Designing a minibinder against a WapI family immunity protein

The target was a WapI family immunity protein from Eubacteriales, or possibly one domain of it.

Target sequence: MKAVCEYNNNSIEIINFTHYAEDDIDGNPYNCTFTVKVVSNGFQGIAECECDYNGWMKFVDNLDKLYNFKINVVTLNDISYGSKVTFNLDNSGHIDISGVLYGEHAEQSLHFSFAADQTCLVNFIDELKIY

Starting minibinder, 83 residues: GLDEEVLAVWREARADGARRPDRLDKSAHFRAIVSYVKRHGVPPDPALVKQVVDELAEAYDRDPSDEEAVRRIVEAHRAALLQ

Predicted structure:
């Protein structure tokens, strides 16, 4: 699985998304696992992330709302190790994608920010909705 | 026992060859503990299981080879998990 938002050689990818649906009834807060990869202005980072399924579905639903100018900030949080991605939309349809990815033992991190637009966001959202 | 089942999951990450296991697989450890607790007729307490998994993750960050830390953490929480 792969969802990509790419603009002017900058990108965010979410790959290897897995929902352990059998764990929903047991309240496993880590029952979604995925990898976030960012390329931002010549720097690259990869983070292994986890969240619960309700958090995942809210992220996808909120991105759809953001695309439709219903809200102007959406955040994806890794509940295990603190990585975070934020999508900001302005009134002109410009999007800023920013955040932090934490590597092994939090000894390495990438703080990033880059511009994107609504066009790359719609493809990203469509790819996320497959999951 | 519980310590042996938790160690099995712990060792799988290490057996994958050092280059992949950056962090503890919290999802897998949560699942293993819940499975054990349910098989012993006890409804799992997700908050307590999460606490144990977080302690295991901290131990893994300090030293992924420290299996004695795993046994200590499991033993410290065993009674509460199975009540």
């Amino acid at each position: 699985m792969k969802a990509v938002c790419e603009y002017n050689n900058n990108s965010i990818e979410i790959i290897n998304f897995t929902h352990y649906a059998e764990d929903d009834i047991d309240g496993n807060p880590y029952n979604c696992t995925f990898t976030v990869k960012v390329v931002s202005n010549g720097f690259q980072g990869i983070a292994e992330c986890e969240c619960d399924y309700n958090g995942w579905m809210k992220f996808v639903d909120n991105l759809d709302k953001l695309y439709n100018f219903k809200i102007n900030v959406v955040t994806l949080n890794d509940i295990s190790y603190g990585s975070k991605v934020t999508f900001n939309l302005d009134n002109s349809g410009h999007i800023d994608i920013s955040g932090v990815l934490y590597g092994e033992h939090a000894e390495q991190s990438l703080h990033f920010s880059f511009a994107a637009d609504q066009t790359c966001l719609v493809n990203f959202i469509d790819e996320l909705k497959i999951y | 026992g519980l310590d042996e089942e938790v160690l099995a999951v712990w060792r799988e990450a290490r057996a994958d060859g050092a280059r992949r296991p950056d962090r503890l697989d919290k999802s897998a450890h949560f699942r293993a503990i819940v499975s054990y607790v349910k098989r012993h007729g006890v409804p799992p307490d997700p908050a307590l299981v999460k606490q144990v998994v977080d302690e295991l993750a901290e131990a893994y960050d300090r030293d992924p080879s420290d299996e004695e830390a795993v046994r200590r953490i499991v033993e410290a929480h065993r009674a509460a998990l199975l009540q």

The site was mostly loops: the target's acidic and aromatic stretch from Y20 to N31, its I79 to Y81 segment, and its E104 and H105, with C32, T33 and E50 on strands. The binder faced it with helices 2 and 3 and the loop before helix 2. Every structure and change in binding described here came from computation, not experiment. Mutations always refer to the binder.

The first variant combined R23E, P46E and Y60W. Binder R23 had rested against target Y81 and hydrogen-bonded to the target's G103 backbone, P46 had grazed target D26 and G27, and Y60 had made no consistent contact. Predicted binding was greatly reduced, and the variant could not be placed reliably. Extra negative charge probably suited this acidic site poorly, so the starting sequence remained the working design.

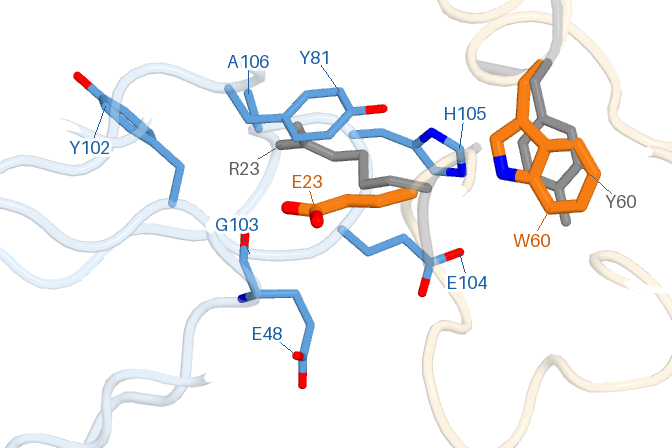
R23E and Y60W overlaid on the earlier pose near target Y81, G103 and E104, with old side chains gray, new ones orange and target residues blue. These views use one predicted model apiece and draw its polar contacts as dashes; some don't hold up in repeat predictions, and the text doesn't count them.

R20K changed a loop arginine that only brushed target E48. Predicted binding was essentially unchanged. The lysine brushed target E104 instead, apparently trading one marginal contact for another, and was not kept.

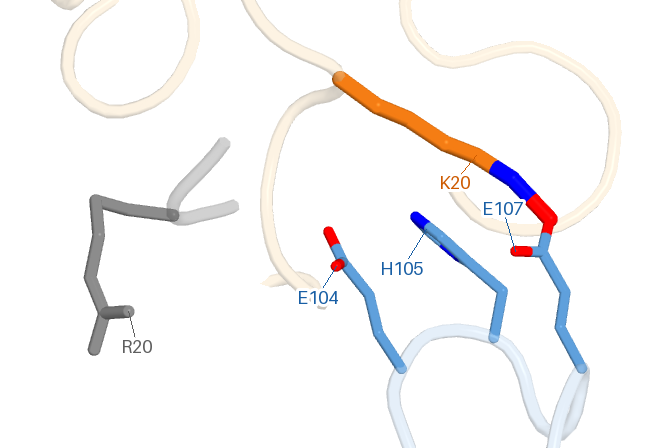
R20K near target E104, H105 and E107, with the old binder overlaid on the new pose.

D22E, D54E and D61I came next. Binder D22 had lain against the like-charged target E104, D54 had hydrogen-bonded to target Y30, and D61 had had no regular partner. The variant scored about level with the working design and was set aside. E22 scarcely reached target E104, E54 preserved the hydrogen bond, and I61 skimmed target H105, suggesting little net change in chemistry.

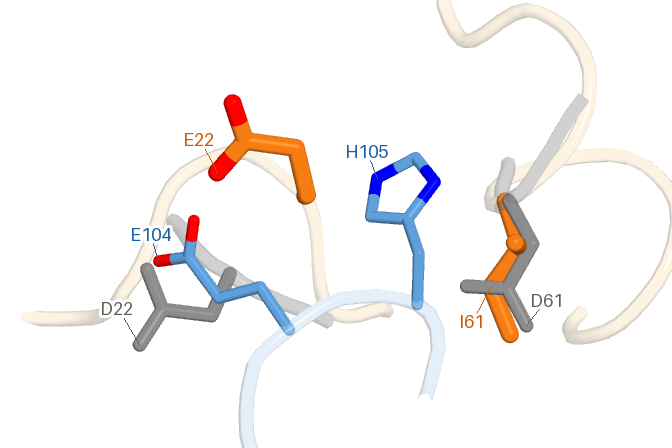
D22E and D61I beside target E104 and H105.

Another variant carried D22Y, F30H and P46N. Binder D22 had adjoined target E104, F30 had covered target G27 through Y30, and P46 had lightly met target D26 and G27. Predicted affinity decreased, and the variant was dropped. Y22 lay against target E104 and N46 hydrogen-bonded to the target's D26 backbone, but H30 lost target G27. The smaller, more polar ring may have covered that loop less well.

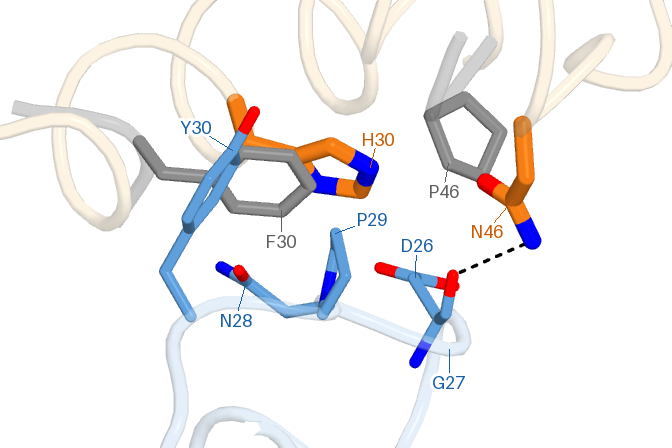
F30H and P46N along the target loop from D26 to Y30.

L24I, F30I and A57I introduced isoleucines. The backbone of binder L24 had hydrogen-bonded to target Y81, which A57 just reached, while F30 had lain across target G27 through Y30. This variant ranked far lower, with no dependable binding pose, and was discarded. Losing the flat ring at position 30 was a plausible cause, although β-branched residues can also weaken helices.

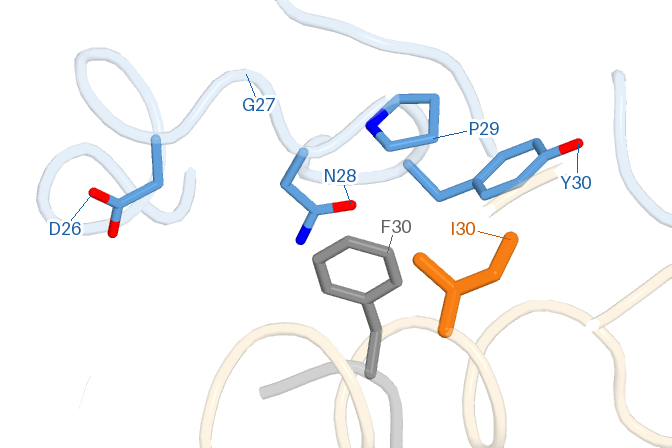
F30I beside target D26 through Y30.

L24F alone enlarged the residue whose backbone bonded to target Y81. There was no clear predicted gain or loss, and leucine stayed. F24 only grazed target Y81 and the hydrogen bond disappeared, suggesting that this bond was dispensable.

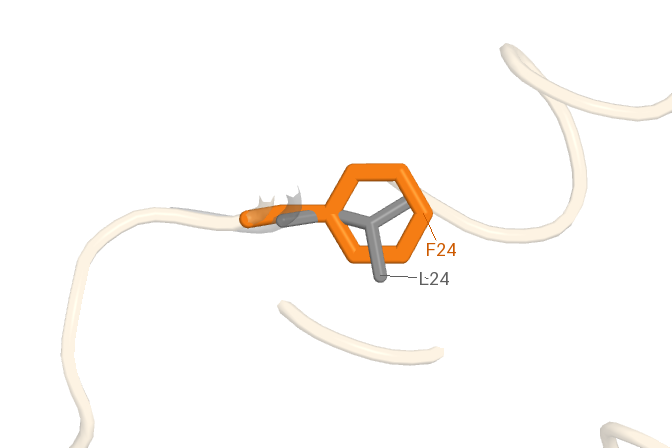
L24F with the old binder overlaid on the new pose and no target residue close enough to be drawn.

A13S, R20K, K26R and V53I were tried together. Binder A13 had made no lasting contact, R20 had brushed target E48, and V53 had brushed target Y30. Binder K26 had lain against target Y30, S80 and Y81, bonding to the S80 backbone. Predicted binding improved, and this became the working design. S13 remained off the interface, K20 formed a salt bridge with target E48, R26 kept the target Y30 and S80 contacts, and I53 settled against target Y30. Fuller packing around that tyrosine may have helped. R20K had been neutral alone, but no single mutation could be credited.

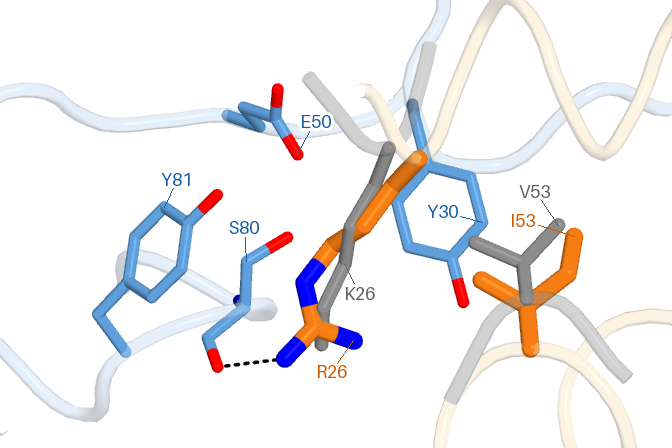
K26R and V53I near target Y30, E50, S80 and Y81.

R26E, F30L and R31K followed. Binder R26 had contacted target Y30 and S80, F30 had covered target D26 through P29, and R31 had formed a salt bridge with target D23. The predicted loss was large, no trustworthy pose emerged, and the variant was abandoned. A charge reversal near target E50 and the removal of the aromatic ring were both possible causes.

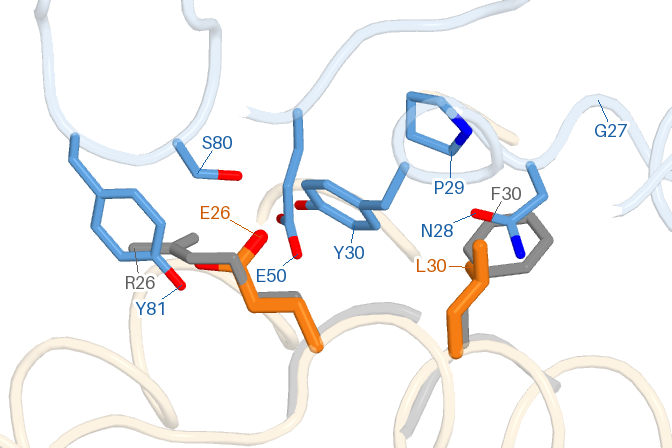
F30L and R26E overlaid on the earlier pose near target G27 through Y30, E50, S80 and Y81.

I53M replaced the isoleucine resting on target Y30. It scored below the working design, so isoleucine stayed. Methionine reached the same tyrosine, while binder F30 gained target Y30 and lost target D26. The contacts offered no clear explanation, though a more flexible side chain may have supported the ring less firmly.

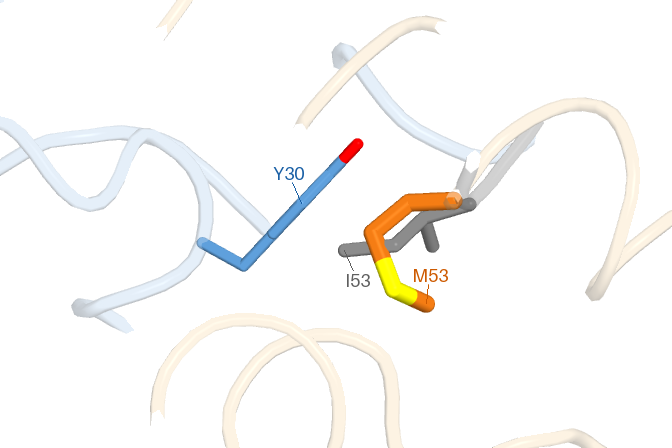
I53M against target Y30.

R23E was then tested alone. The arginine had hydrogen-bonded to the target backbone at E48 and G103 and leaned on target Y81 and E104. Predicted affinity decreased, and arginine was retained. The glutamate kept that packing but exchanged the backbone bonds for one to target H105, while binder R19 picked up a salt bridge with target E48. A carboxylate cannot donate hydrogen bonds to carbonyls and was probably repelled by the nearby target glutamates.

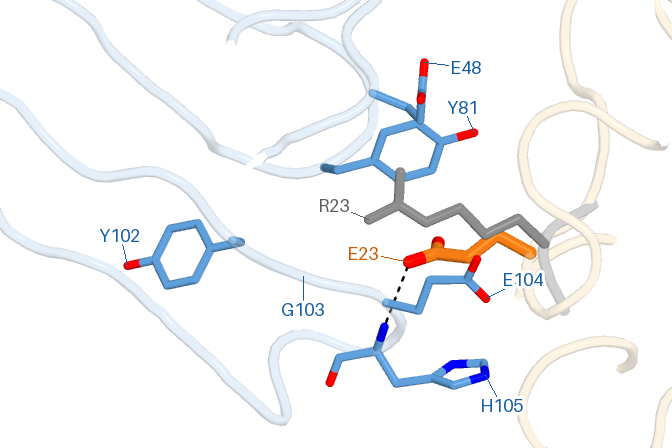
R23E among target E48, Y81, G103, E104 and H105.

V34A trimmed a side chain lying against target D26. Predicted binding stayed about the same, and the mutation was not adopted. Alanine still met target D26, as binder K38 and P44 now did, so neighbors may have made up for the lost bulk.

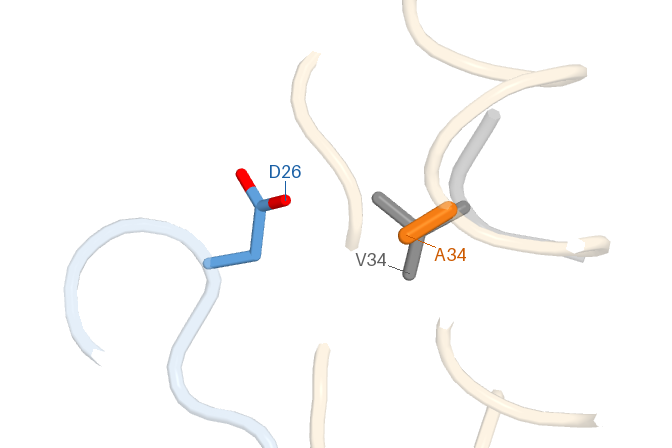
V34A beside target D26.

R23L, R26H and K50N each replaced a basic residue. Binder R23 had bonded to the target's E48 and G103 backbone, R26 had contacted target Y30 and S80, and K50 had rested on target P29. The variant scored far below the working design, had no credible pose, and went no further. Removing so much positive charge and hydrogen-bonding reach was the likely cause.

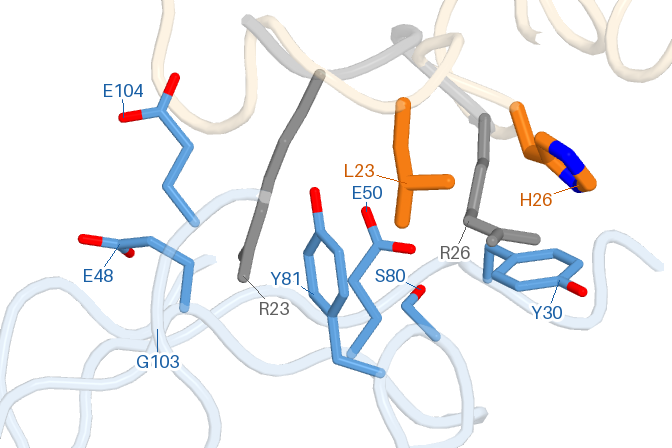
R23L and R26H near target Y30, E48, E50, S80, Y81 and E104.

R31K, now by itself, changed the arginine paired with target D23. It gave a predicted gain and entered the working design. Lysine preserved the salt bridge and added contact with target I25, while binder R19 formed salt bridges with target E22 and D23. The slimmer side chain may have left room for R19 to approach. This also suggested that R31K had not caused the earlier loss alongside R26E and F30L.

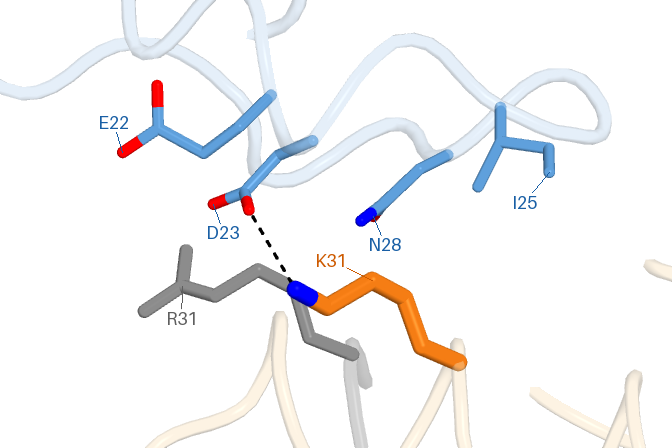
R31K near target E22, D23, I25 and N28.

The next variant joined P21L, L24A and F30Y. Binder P21 had had no stable partner, L24 had only skimmed target Y81, and F30 had covered target D26 through Y30. Predicted affinity increased greatly, and all three were carried forward. The pose shifted. Binder Y30 kept the ring contacts and added hydrogen bonds to the target's D26 and G27 backbone, the L21 backbone bonded to target Y81, and A24 sat clear of the target. Binder R19 gave up its salt bridges for a bond from its backbone to target H105, while K20 reached target Y81 and R23 reached target Y20. The tyrosine hydroxyl and a loop freed from proline may both have contributed, but neither was tested alone.

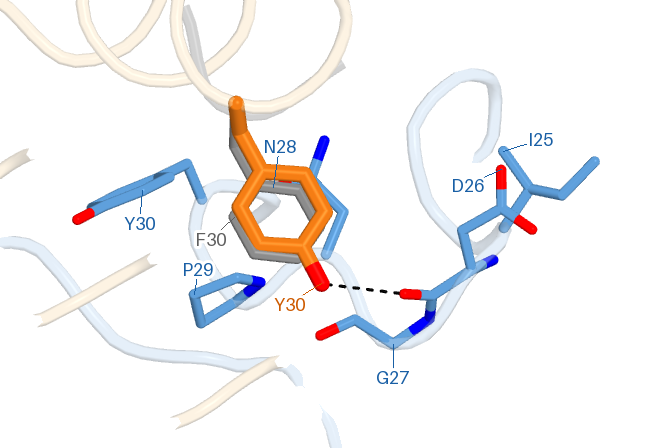
F30Y along target I25 through Y30.

R19E, D22F and R26S were made on this new background. The binder's R19 backbone had bonded to target H105, D22 had grazed target E50 and Y81, and R26 had lain against target Y30 and S80. Predicted binding was sharply reduced, with the placement left uncertain, and none was kept. Lost positive charge and a serine too short to replace the arginine's packing could have been responsible.

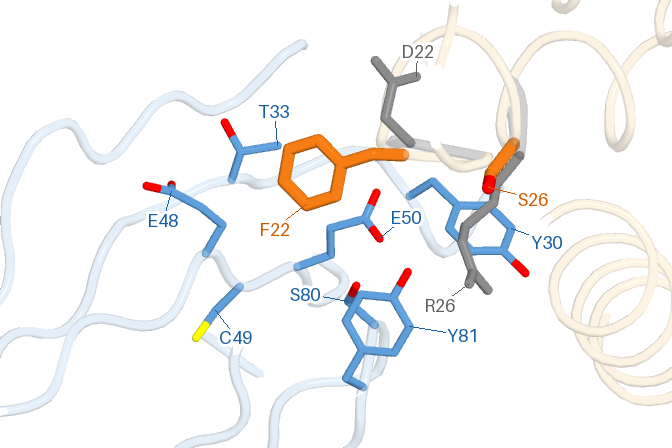
R26S and D22F near target Y30, E50, S80 and Y81.

D22L, K31Q and I53F altered the binder's slight contact with target E50 and Y81, its salt bridge to target D23 and its packing against target Y30, respectively. The variant ranked far lower and was dropped. No reliable pose was available to explain why, but glutamine could not form the salt bridge and phenylalanine may have been too bulky.

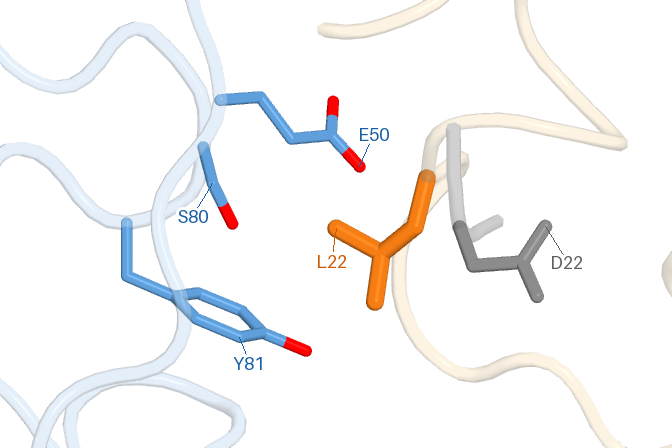
D22L near target E50, S80 and Y81.

D22E, S27L, K31R and D61Q formed another set. Binder D22 had grazed target E50 and Y81, S27 had hydrogen-bonded to target D23 and N28, K31 had paired with target D23, and D61 had bonded to target H105. A large predicted loss followed, without a convincing pose, and the working design stood. Leucine could not make the serine's side-chain bonds and may have crowded the target loop, while K31R undid an earlier favorable change.

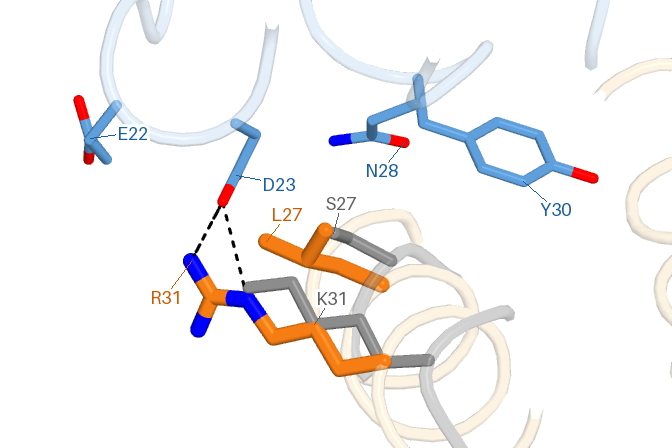
S27L and K31R near target E22, D23, N28 and Y30.

R19H, D22M and I53F were also combined. The binder's R19 backbone had bonded to target H105, D22 had lightly touched target E50 and Y81, and I53 had rested on target Y30. Predicted affinity decreased steeply, and the variant was not kept. H19 lay against target H105 without the bond, M22 brushed target E50, and F53 still met target Y30. Binder R26 gained a salt bridge with target E50 but left target S80, binder L21 lost its bond to target Y81, and binder Y30 lost packing with target D26. The mutations seemed to have unsettled contacts across the site.

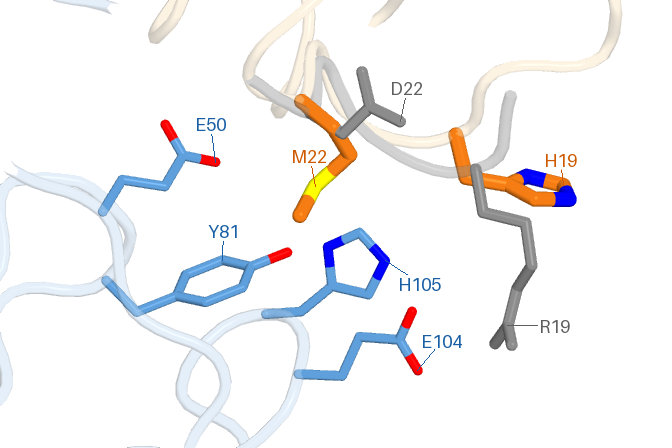
R19H and D22M near target E50, Y81, E104 and H105.

D61Y replaced the aspartate that touched and hydrogen-bonded to target H105. Predicted binding was about unchanged, so aspartate stayed. The tyrosine lay against target H105 and bonded to target E107, while binder R19 lost its bond to target H105, apparently an even trade.

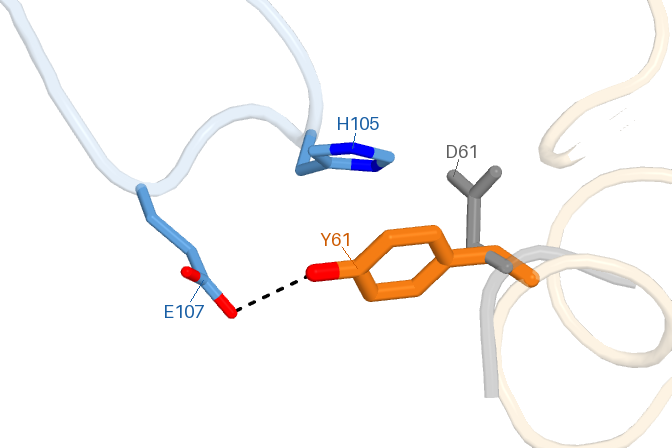
D61Y beside target H105 and E107.

The best design carried A13S, R20K, P21L, L24A, K26R, F30Y, R31K and V53I. It ranked far higher than the starting design, and its interface was modelled with confidence.

Final sequence: GLDEEVLAVWRESRADGARKLDRADRSAHYKAIVSYVKRHGVPPDPALVKQVIDELAEAYDRDPSDEEAVRRIVEAHRAALLQ

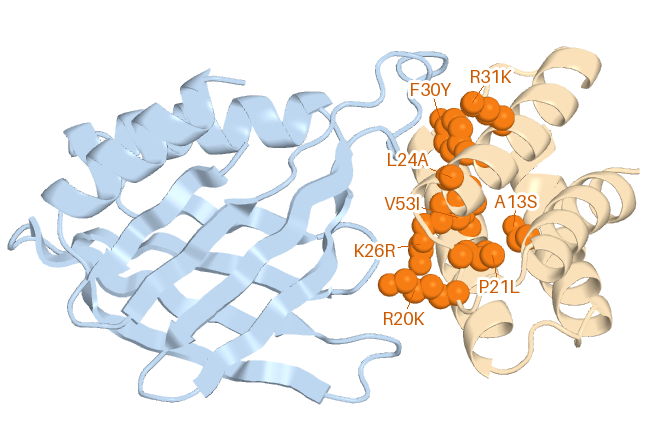
The final complex, with the target pale blue, the binder pale orange and the side chains that differ from the start shown as orange spheres.

The predictions favored a binder that laid an aromatic ring across the target's D26 to Y30 loop and met the surrounding acids with basic side chains. Tyrosine at binder position 30 supplied both the ring and hydrogen bonds to the target backbone. Binder R23, R26 and I53 gathered around target Y30, with isoleucine preferred to methionine at 53. Target D23 took salt bridges from binder R23 and K31, where lysine was preferred to arginine, and a hydrogen bond from the small, polar S27. Binder K38 paired with target D26, K50 bonded to the target's I79 backbone, and the backbone of binder loop residues 19 and 21 held target H105 and Y81.

Binder positions 24, 34 and 61 tolerated the single substitutions tried. The predictions disfavored an acid at 23 and methionine at 53. On the weaker evidence of combined mutations, they also argued against histidine or aliphatic residues at 30, giving up a long basic side chain at 26, leucine at 27, removing the charge at 31, and phenylalanine at 53.